Biochemist: The target is a bacterial single-stranded DNA-binding protein, with this sequence: MNNVVLKGRLTKDVELRYTQASEPKAYCMFGLAVNRMKQGECDFINCKAWGKTAEFIGQYFKKGQEILLQGRIEVSTQDTDGVKKTFTNVVAERVEFCGSKGDNQASNTDGSAGFTPTNFDEDDDLPF

The starting binder is an antibody Fv: VH: EVQLVESGGGLIQPGGSLRLSCAASGLTPGVYLMSWVRQAPGKGLEWVSVIASNGQIFYADSVKGRFTISRDNSKNTLYLQMNSLRAEDTAVYYCARAVLFTISWGQGTLVTVSS VL: DIQMTQSPSSLSASVGDRVTITCQASQDISRDLNWYQQKPGKAPKLLIYDATKLETGVPSRFSGSGSGTDFTFTISSLQPEDIATYYCQQDYTASWTFGQGTRLEIK

The two are predicted to dock like this:
């Protein structure tokens, strides 16, 4: 079984792309900032999506928006001149808006409630 | 509510040209995909061309080099320029718009290519 | 290209019957499969998207199931107004492909 559930915020705008194959498949790659228990600390998780899921993410999610996804871990290895590098990505399979209608529609990068990190600025690589 | 209205179909001789239009109204804000799909009389549905959500353009092999898809965002109108028409291009041509998982279809416009 | 093989090509059933139509993709398309109803002289009408989800305003007697390569469309209790041709369609790629259609008639 390979199943991952993440709730986090996009670290930058999503760039939707299509493969150059004869049947162009939509894809996107994006990063999620997932808060840890300690205020001001986040995990940054590499994600990707394919097909209709990629189009959905690319159409409706921007930097700083919160996303709930279910997916699987994918590990790939590249061999360049005998040097192997391993990359770990979460492949999003299901994606949902988080929170109420007002939260998603009115959301800017201005998360202000008491759970908003207080010591972050743009130089600390937090998405806002 | 999204409404799509195709126009520009008609009877044309082989080798001729036509331009189809698809006027869209009731659009919701957002990034979307626009496609042309055709259906020959008594046959199934066949994808023709698309402007994908990121603006990239793709064509079915059967129409590459003869058809050109374009969009005028100021008029919310999708176009299909069809050149060097052949008898096998005879079909009802539908315009379709995809946003999220919603796909809206126009009523279709008939193109008949015969001598 | 991704081929969509739909079965059966035609079908007769009585009002109240359970109707099942299948669609097989030539490769894994995840859940990126839609089902359409088309009546003569009309545009296709979206019934099911993302393999299993009902479009707004579609009666609950329509359902879809499956993922990957094998998909099923079901009408739980056939009604007279369900006479139509039904199509599956993949939107995993920007170059959509459709099943050949299933013509449904009432006995």
């Amino acid at each position: 079984m390979n199943n991952v559930v993440l709730k986090g915020r996009l670290t930058k705008d999503v760039e939707l792309r299509y493969t150059q194959a004869s049947e162009p498949k939509a894809y996107c790659m994006f990063g999620l900032a997932v808060n840890r228990m300690k205020q001001g600390e986040c995990d940054f998780i590499n994600c990707k999506a394919w097909g209709k899921t990629a189009e959905f993410i690319g159409q409706y999610f921007k930097k700083g928006q919160e996303i709930l996804l279910q997916g699987r871990i994918e590990v790939s290895t590249q061999d360049t001149d005998g040097v192997k590098k391993t990359f770990t990505n979460v492949v999003a399979e299901r994606v949902e808006f988080c929170g109420s209608k007002g939260d998603n529609q009115a959301s800017n990068t201005d998360g202000s409630a008491g759970f908003t990190p207080t010591n972050f600025d743009e130089d600390d690589d937090l998405p806002f | 509510e999204v409404q799509l209205v195709e126009s520009g179909g008609g009877l044309i001789q082989p080798g001729g040209s036509l331009r189809l239009s698809c006027a869209a109204s009731g659009l919701t804000p957002g990034v979307y995909l626009m496609s042309w799909v055709r259906q020959a009389p008594g046959k199934g549905l066949e994808w023709v061309s698309v402007i994908a959500s990121n603006g990239q353009i793709f064509y079915a092999d059967s129409v590459k080099g003869r058809f050109t898809i374009s969009r005028d965002n100021s008029k919310n109108t999708l176009y299909l320029q069809m050149n060097s028409l052949r008898a096998e291009d005879t079909a009802v041509y539908y315009c379709a718009r995809a946003v999220l998982f919603t796909i809206s279809w126009g009523q279709g416009t008939l193109v008949t290519v015969s001598s | 290209d991704i081929q969509m093989t739909q079965s059966p090509s035609s079908l007769s059933a009585s009002v109240g019957d359970r109707v099942t139509i299948t669609c097989q993709a030539s490769q894994d398309i995840s859940r990126d499969l839609n089902w359409y109803q088309q009546k003569p002289g009309k545009a296709p009408k979206l019934l099911i998207y993302d393999a299993t989800k009902l479009e707004t305003g579609v009666p609950s007697r329509f359902s879809g199931s499956g993922s990957g390569t094998d998909f099923t469309f079901t009408i739980s209790s056939l009604q007279p107004e369900d006479i139509a041709t039904y199509y599956c369609q993949q939107d995993y790629t920007a170059s959509w492909t459709f099943g050949q259609g299933t013509r449904l008639e009432i006995k």

Where is the site?

Structural biologist: It spans the target's Leu16 to Lys25 loop and a helix including Lys52 to Tyr60. Binder residues carry H: or L:, numbered sequentially along each chain; unprefixed residues are the target's. Every structure and effect on binding here is computed, not measured.

Biochemist: L:Ser95, in CDR-L3, grazes Glu23 and Pro24. In what direction, if any, would L:S95E move binding?

Structural biologist: Sharply downward, by prediction. No reliable pose emerges, perhaps because a longer, negative side chain is unwelcome beside Glu23.

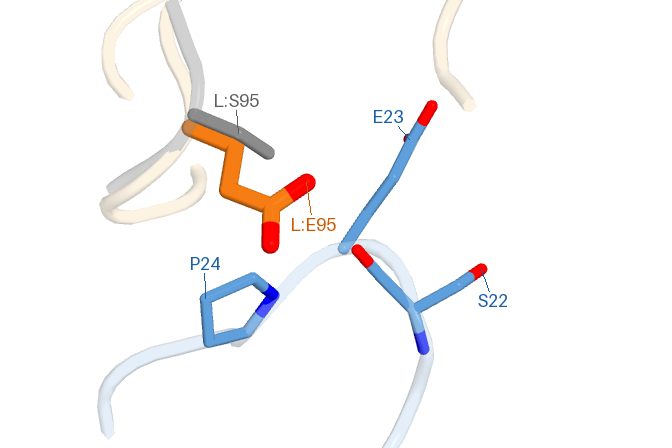
L:S95E near Ser22, Glu23 and Pro24, with the old side chain gray, the new one orange and target residues blue. Here and below, any dashes link polar atoms that lie close in one sampled model; the text counts only contacts that most of the models share.

Biochemist: H:Tyr32 brushes Gln59, H:Phe58 rests against Tyr18 and Pro24, and H:Leu100 meets Phe56 and Tyr60 while its backbone hydrogen-bonds to Lys52. Would H:Y32F, H:F58I and H:L100F together make binding worse or better?

Structural biologist: Much worse, the prediction says, with no dependable complex. Two hydrophobic contacts change shape at once, but no single change can be blamed.

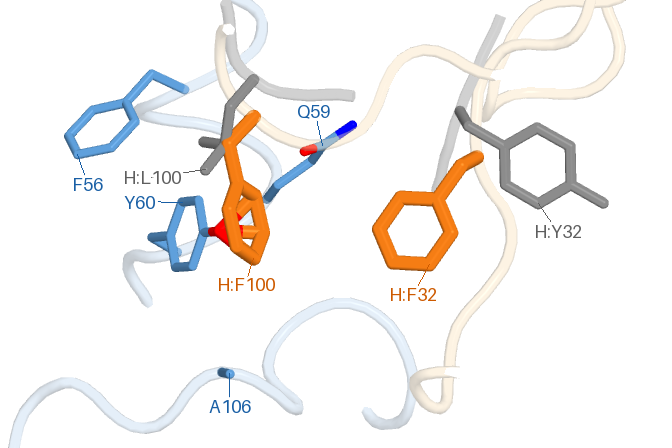
H:L100F and H:Y32F with Phe56, Gln59 and Tyr60.

Biochemist: H:Ala52, in CDR-H2, sits against Tyr18. Is the H:A52L variant likely to gain or lose affinity?

Structural biologist: It is predicted to lose a great deal, and its placement becomes uncertain. Alanine's methyl already reaches the ring, so leucine probably lacks room.

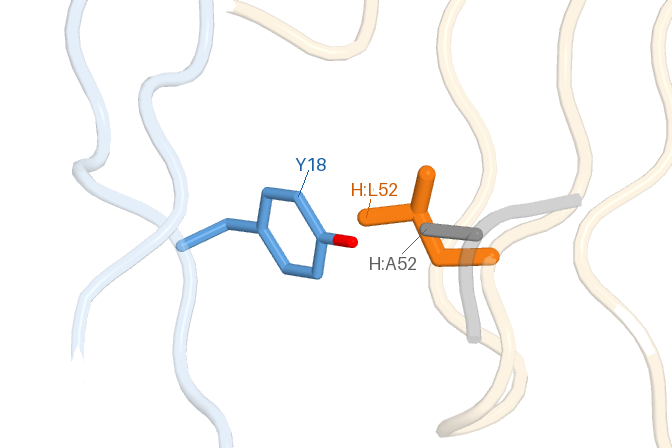
H:A52L beside Tyr18.

Biochemist: L:Tyr92 lies along Lys25. How does L:Y92P fare against the parent sequence?

Structural biologist: It fares far worse in the modelling, without a trustworthy pose. Proline removes the ring that covers lysine's aliphatic stem and may also distort CDR-L3.

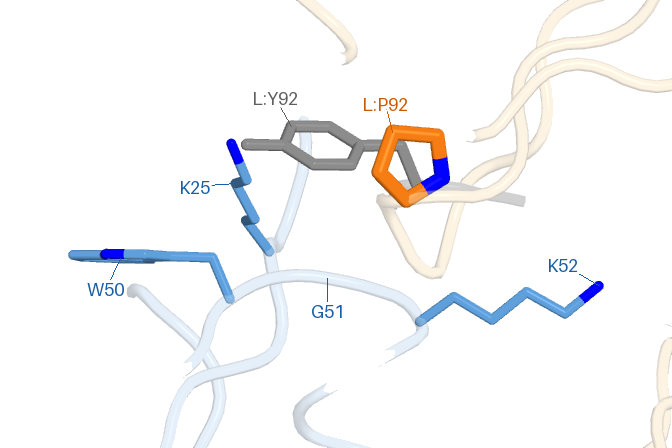
L:Y92P with Lys25, Trp50, Gly51 and Lys52.

Biochemist: H:Ser53 skims Leu16, Tyr18 and Gln59, and L:Asp32, in CDR-L1, just reaches Lys52. Would a variant with H:S53G and L:D32I outcompete the parent sequence?

Structural biologist: Yes, it is predicted to, and it becomes the parent sequence. H:Gly53 has no lasting contact, while L:Ile32 nestles against Lys52. The pose shifts, bringing H:Val31 onto Leu16 and H:Leu33 onto Tyr18; L:Asp91 stops packing against Lys52 but keeps their salt bridge. Extra hydrophobic contact may explain the gain.

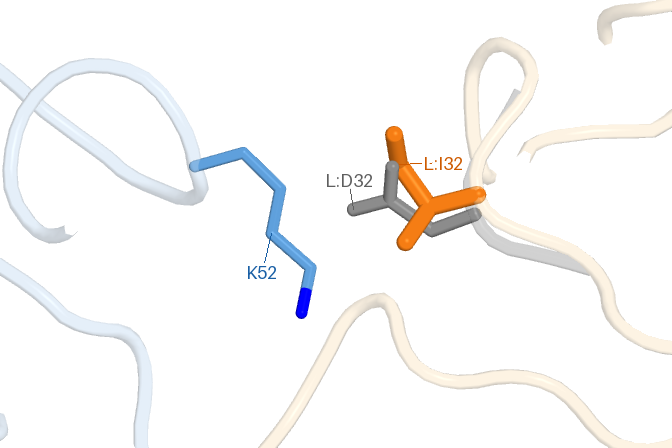
L:D32I beside Lys52.

Biochemist: L:Arg31 grazes Thr116 to Thr118, L:Asp91 has that salt bridge, and L:Ser95 brushes Ser22 to Pro24. Should I expect L:R31D, L:D91Y and L:S95P to leave binding intact or change it?

Structural biologist: Expect a large change for the worse, with no credible pose. Losing the charge partner for Lys52 is one possible cause, though the other changes could matter as much.

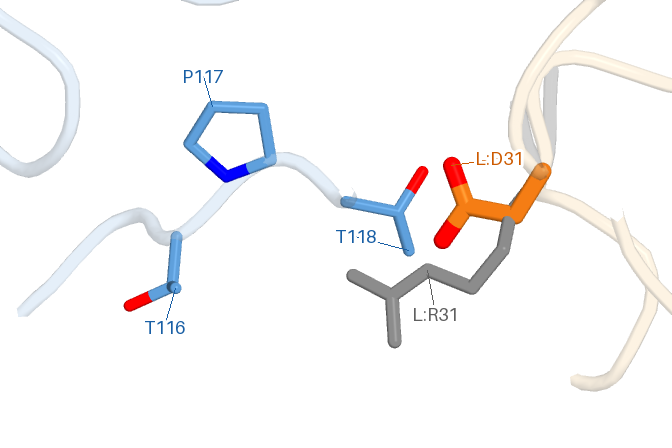
L:R31D near Thr116, Pro117 and Thr118.

Biochemist: Which way would H:F58V alone move binding, given that the phenylalanine contacts Tyr18 and Pro24?

Structural biologist: Steeply downward, in the prediction, leaving no well-defined complex. Valine is hydrophobic too, but probably too short to span both rings.

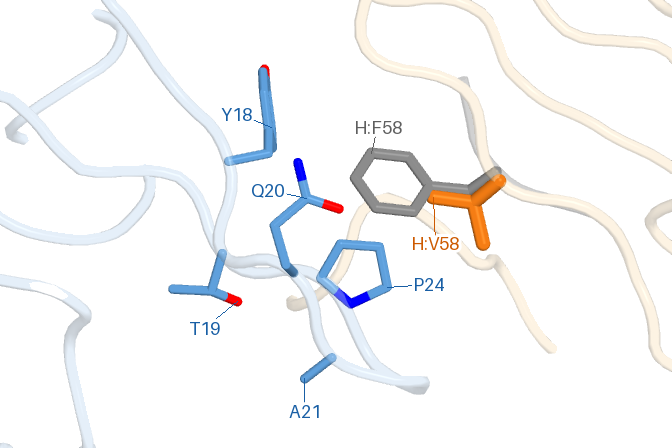
H:F58V with Tyr18, Gln20, Ala21 and Pro24.

Biochemist: L:Ile32 leans on Lys52. Hypothetically, would reverting it with L:I32D make the binder worse or better?

Structural biologist: Worse, as computed. The aspartate forms a salt bridge with Lys52, but the pose moves. H:Asn54 and H:Phe58 gain packing, while H:Val31 leaves Leu16, and H:Leu33 and H:Gln56 lose their packing and hydrogen bond, respectively, with Tyr18. The ion pair apparently doesn't repay those losses, so isoleucine stays.

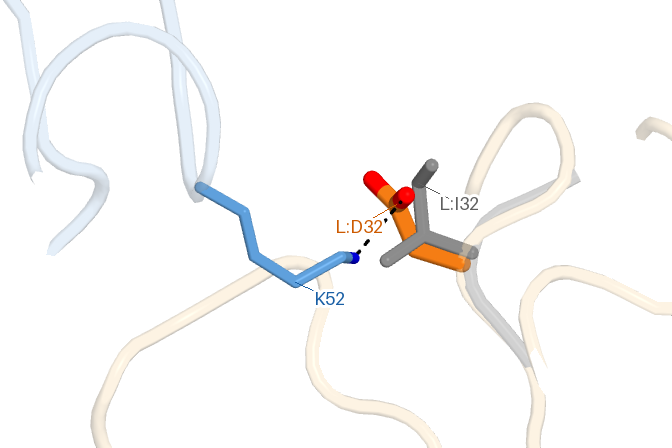
L:I32D beside Lys52.

Biochemist: L:Asp28 has no regular target contact, L:Asp91 pairs with Lys52, and L:Ser95 skims Ser22 to Pro24. Are L:D28A, L:D91E and L:S95A together likely to gain or lose affinity?

Structural biologist: A heavy loss is predicted, and no pose is convincing. Glutamate keeps the charge, so reach may matter, but so may the missing serine hydroxyl or L:D28A.

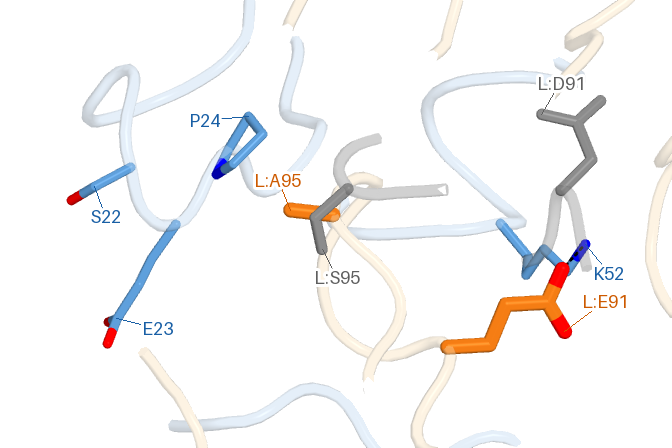
L:S95A and L:D91E with Ser22, Glu23, Pro24 and Lys52.

Biochemist: H:Val31 touches Leu16 and hydrogen-bonds through its backbone to Gln59, H:Phe58 spans Tyr18 and Pro24, and L:Arg31 grazes Thr116 to Thr118. How does a variant with H:V31Y, H:F58Y and L:R31K compare?

Structural biologist: It fares much worse computationally, with no secure placement. Either tyrosine could crowd a snug contact, though the three effects can't be separated.

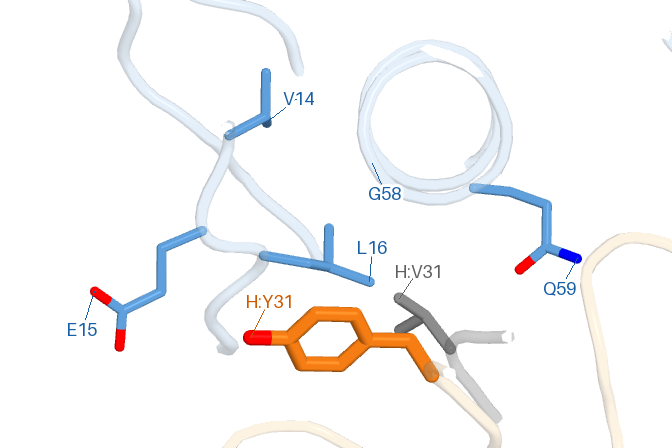
H:V31Y with Leu16, Gly58 and Gln59.

Biochemist: H:Pro29, in CDR-H1, brushes Gln59, L:Ile32 leans on Lys52, and L:Glu55, in CDR-L2, makes no consistent contact. Would H:P29G, L:I32D and L:E55Q together outcompete the parent sequence?

Structural biologist: Yes, the prediction favors them, and all three carry forward. H:Gly29 only grazes Asp110, L:Asp32 only grazes Lys52, and L:Gln55 stays clear. In the shifted pose, L:Asp91 gains a backbone hydrogen bond to Lys52 and L:Thr93 meets Pro24, while H:Leu100 loses its bond to Lys52 and its contact with Tyr60. Since L:I32D alone did worse, the benefit presumably comes from one or both companions, perhaps through loop flexibility or reduced negative charge.

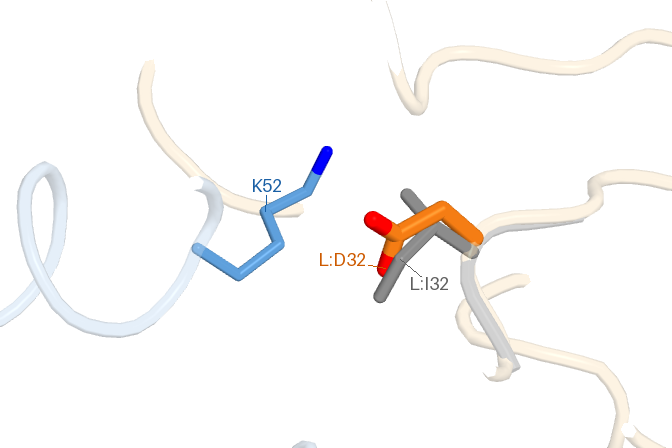
L:I32D shown with Lys52.

Biochemist: H:Arg97, in CDR-H3, forms a salt bridge with Asp110. Should I expect H:R97A to leave binding intact or change it?

Structural biologist: Expect it to stay about intact; the parent sequence is kept. Alanine makes no lasting contact, and the pose adjusts. H:Gly30 and H:Tyr32 engage Tyr60 and H:Gly53 bonds to Tyr18, while H:Leu33 and H:Gln56 release Tyr18. Either these exchanges balance the loss or the bridge contributes little.

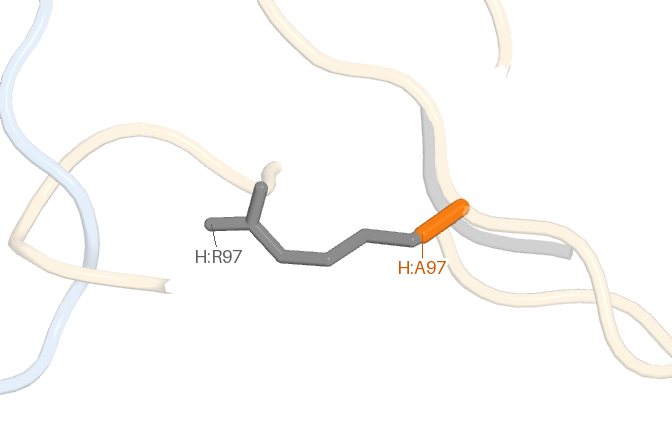
Close-up of H:R97A.

Biochemist: H:Gly53 has no steady partner on the target. In what direction, if any, would H:G53S move binding?

Structural biologist: Upward, by prediction, so the serine is kept. It makes no stable contact either, but the pose shifts and H:Leu100 regains Tyr60. Serine might steady CDR-H2; its own contacts don't explain the gain.

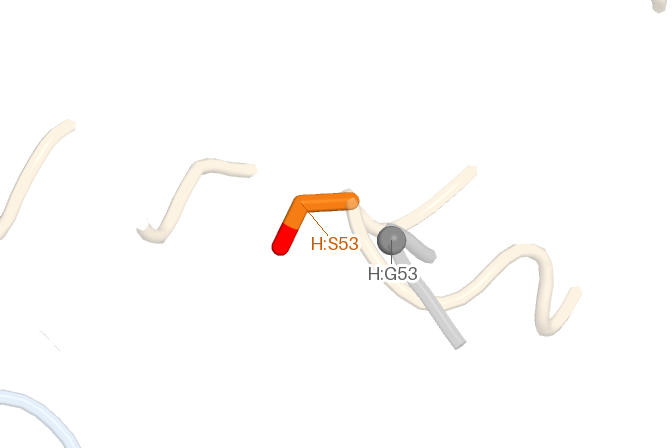
Close-up of H:G53S.

Biochemist: H:Val31 contacts Leu16, Gly58 and Gln59, with a backbone bond to the last. L:Ala94 tucks against Tyr18 and Pro24, bonding backbone to backbone with Pro24. Would H:V31K and L:A94W make binding worse or better?

Structural biologist: Far worse, as modelled, with no reliable pose. Both put larger side chains into close contacts, and lysine adds charge beside Leu16, so either could be responsible.

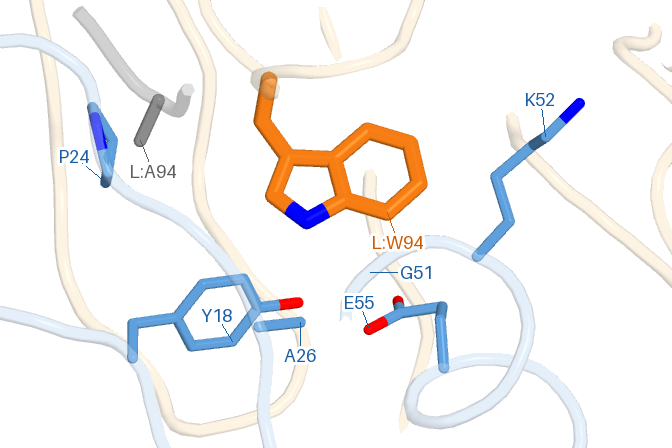
L:A94W with Tyr18, Pro24, Lys52 and Glu55.

Biochemist: Which design comes out best overall?

Structural biologist: The one reached with H:G53S: VH: EVQLVESGGGLIQPGGSLRLSCAASGLTGGVYLMSWVRQAPGKGLEWVSVIASNGQIFYADSVKGRFTISRDNSKNTLYLQMNSLRAEDTAVYYCARAVLFTISWGQGTLVTVSS VL: DIQMTQSPSSLSASVGDRVTITCQASQDISRDLNWYQQKPGKAPKLLIYDATKLQTGVPSRFSGSGSGTDFTFTISSLQPEDIATYYCQQDYTASWTFGQGTRLEIK

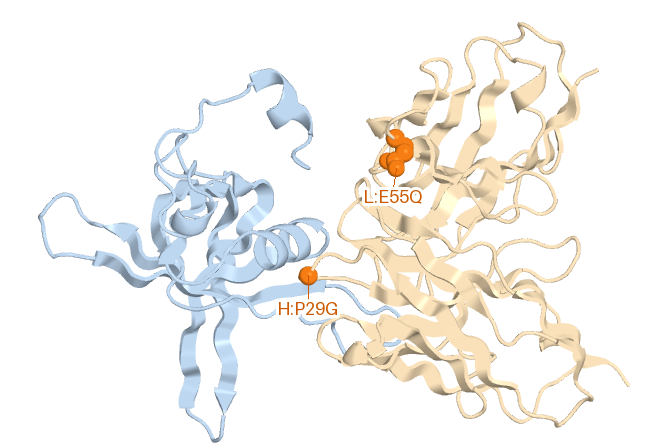
The whole final complex, with the target pale blue, the binder pale orange and side chains that differ from the start as orange spheres.

Structural biologist: Its interface is confidently modelled and its predicted binding far exceeds the start's. Yet after the reversions only H:P29G and L:E55Q remain, and neither is a main contact, so their effect is probably indirect.

Biochemist: What does this target want from a binder, then?

Structural biologist: The predictions favor a close fit around Tyr18 and Pro24: an aromatic ring at H:Phe58, small side chains at H:Ala52 and L:Ala94, and hydrophobic support from H:Leu33. Polar H:Asn54, H:Gln56 and L:Ser95 hydrogen-bond to that loop's backbone, and L:Tyr92 covers Lys25. Along the helix, they favor compact H:Val31 between Leu16 and Gln59, hydrophobic H:Leu100 against Phe56 and Tyr60, and H:Phe101 and acidic L:Asp91 at Lys52.

They disfavor leucine at H:52, valine at H:58, proline at L:92 and glutamate at L:95. Extra bulk at H:31 or L:94 and replacing L:Asp91 look risky, though those appear only in combinations. Salt bridges alone are a poor guide, and the preferred residue at L:32 seems to depend on the rest of the sequence.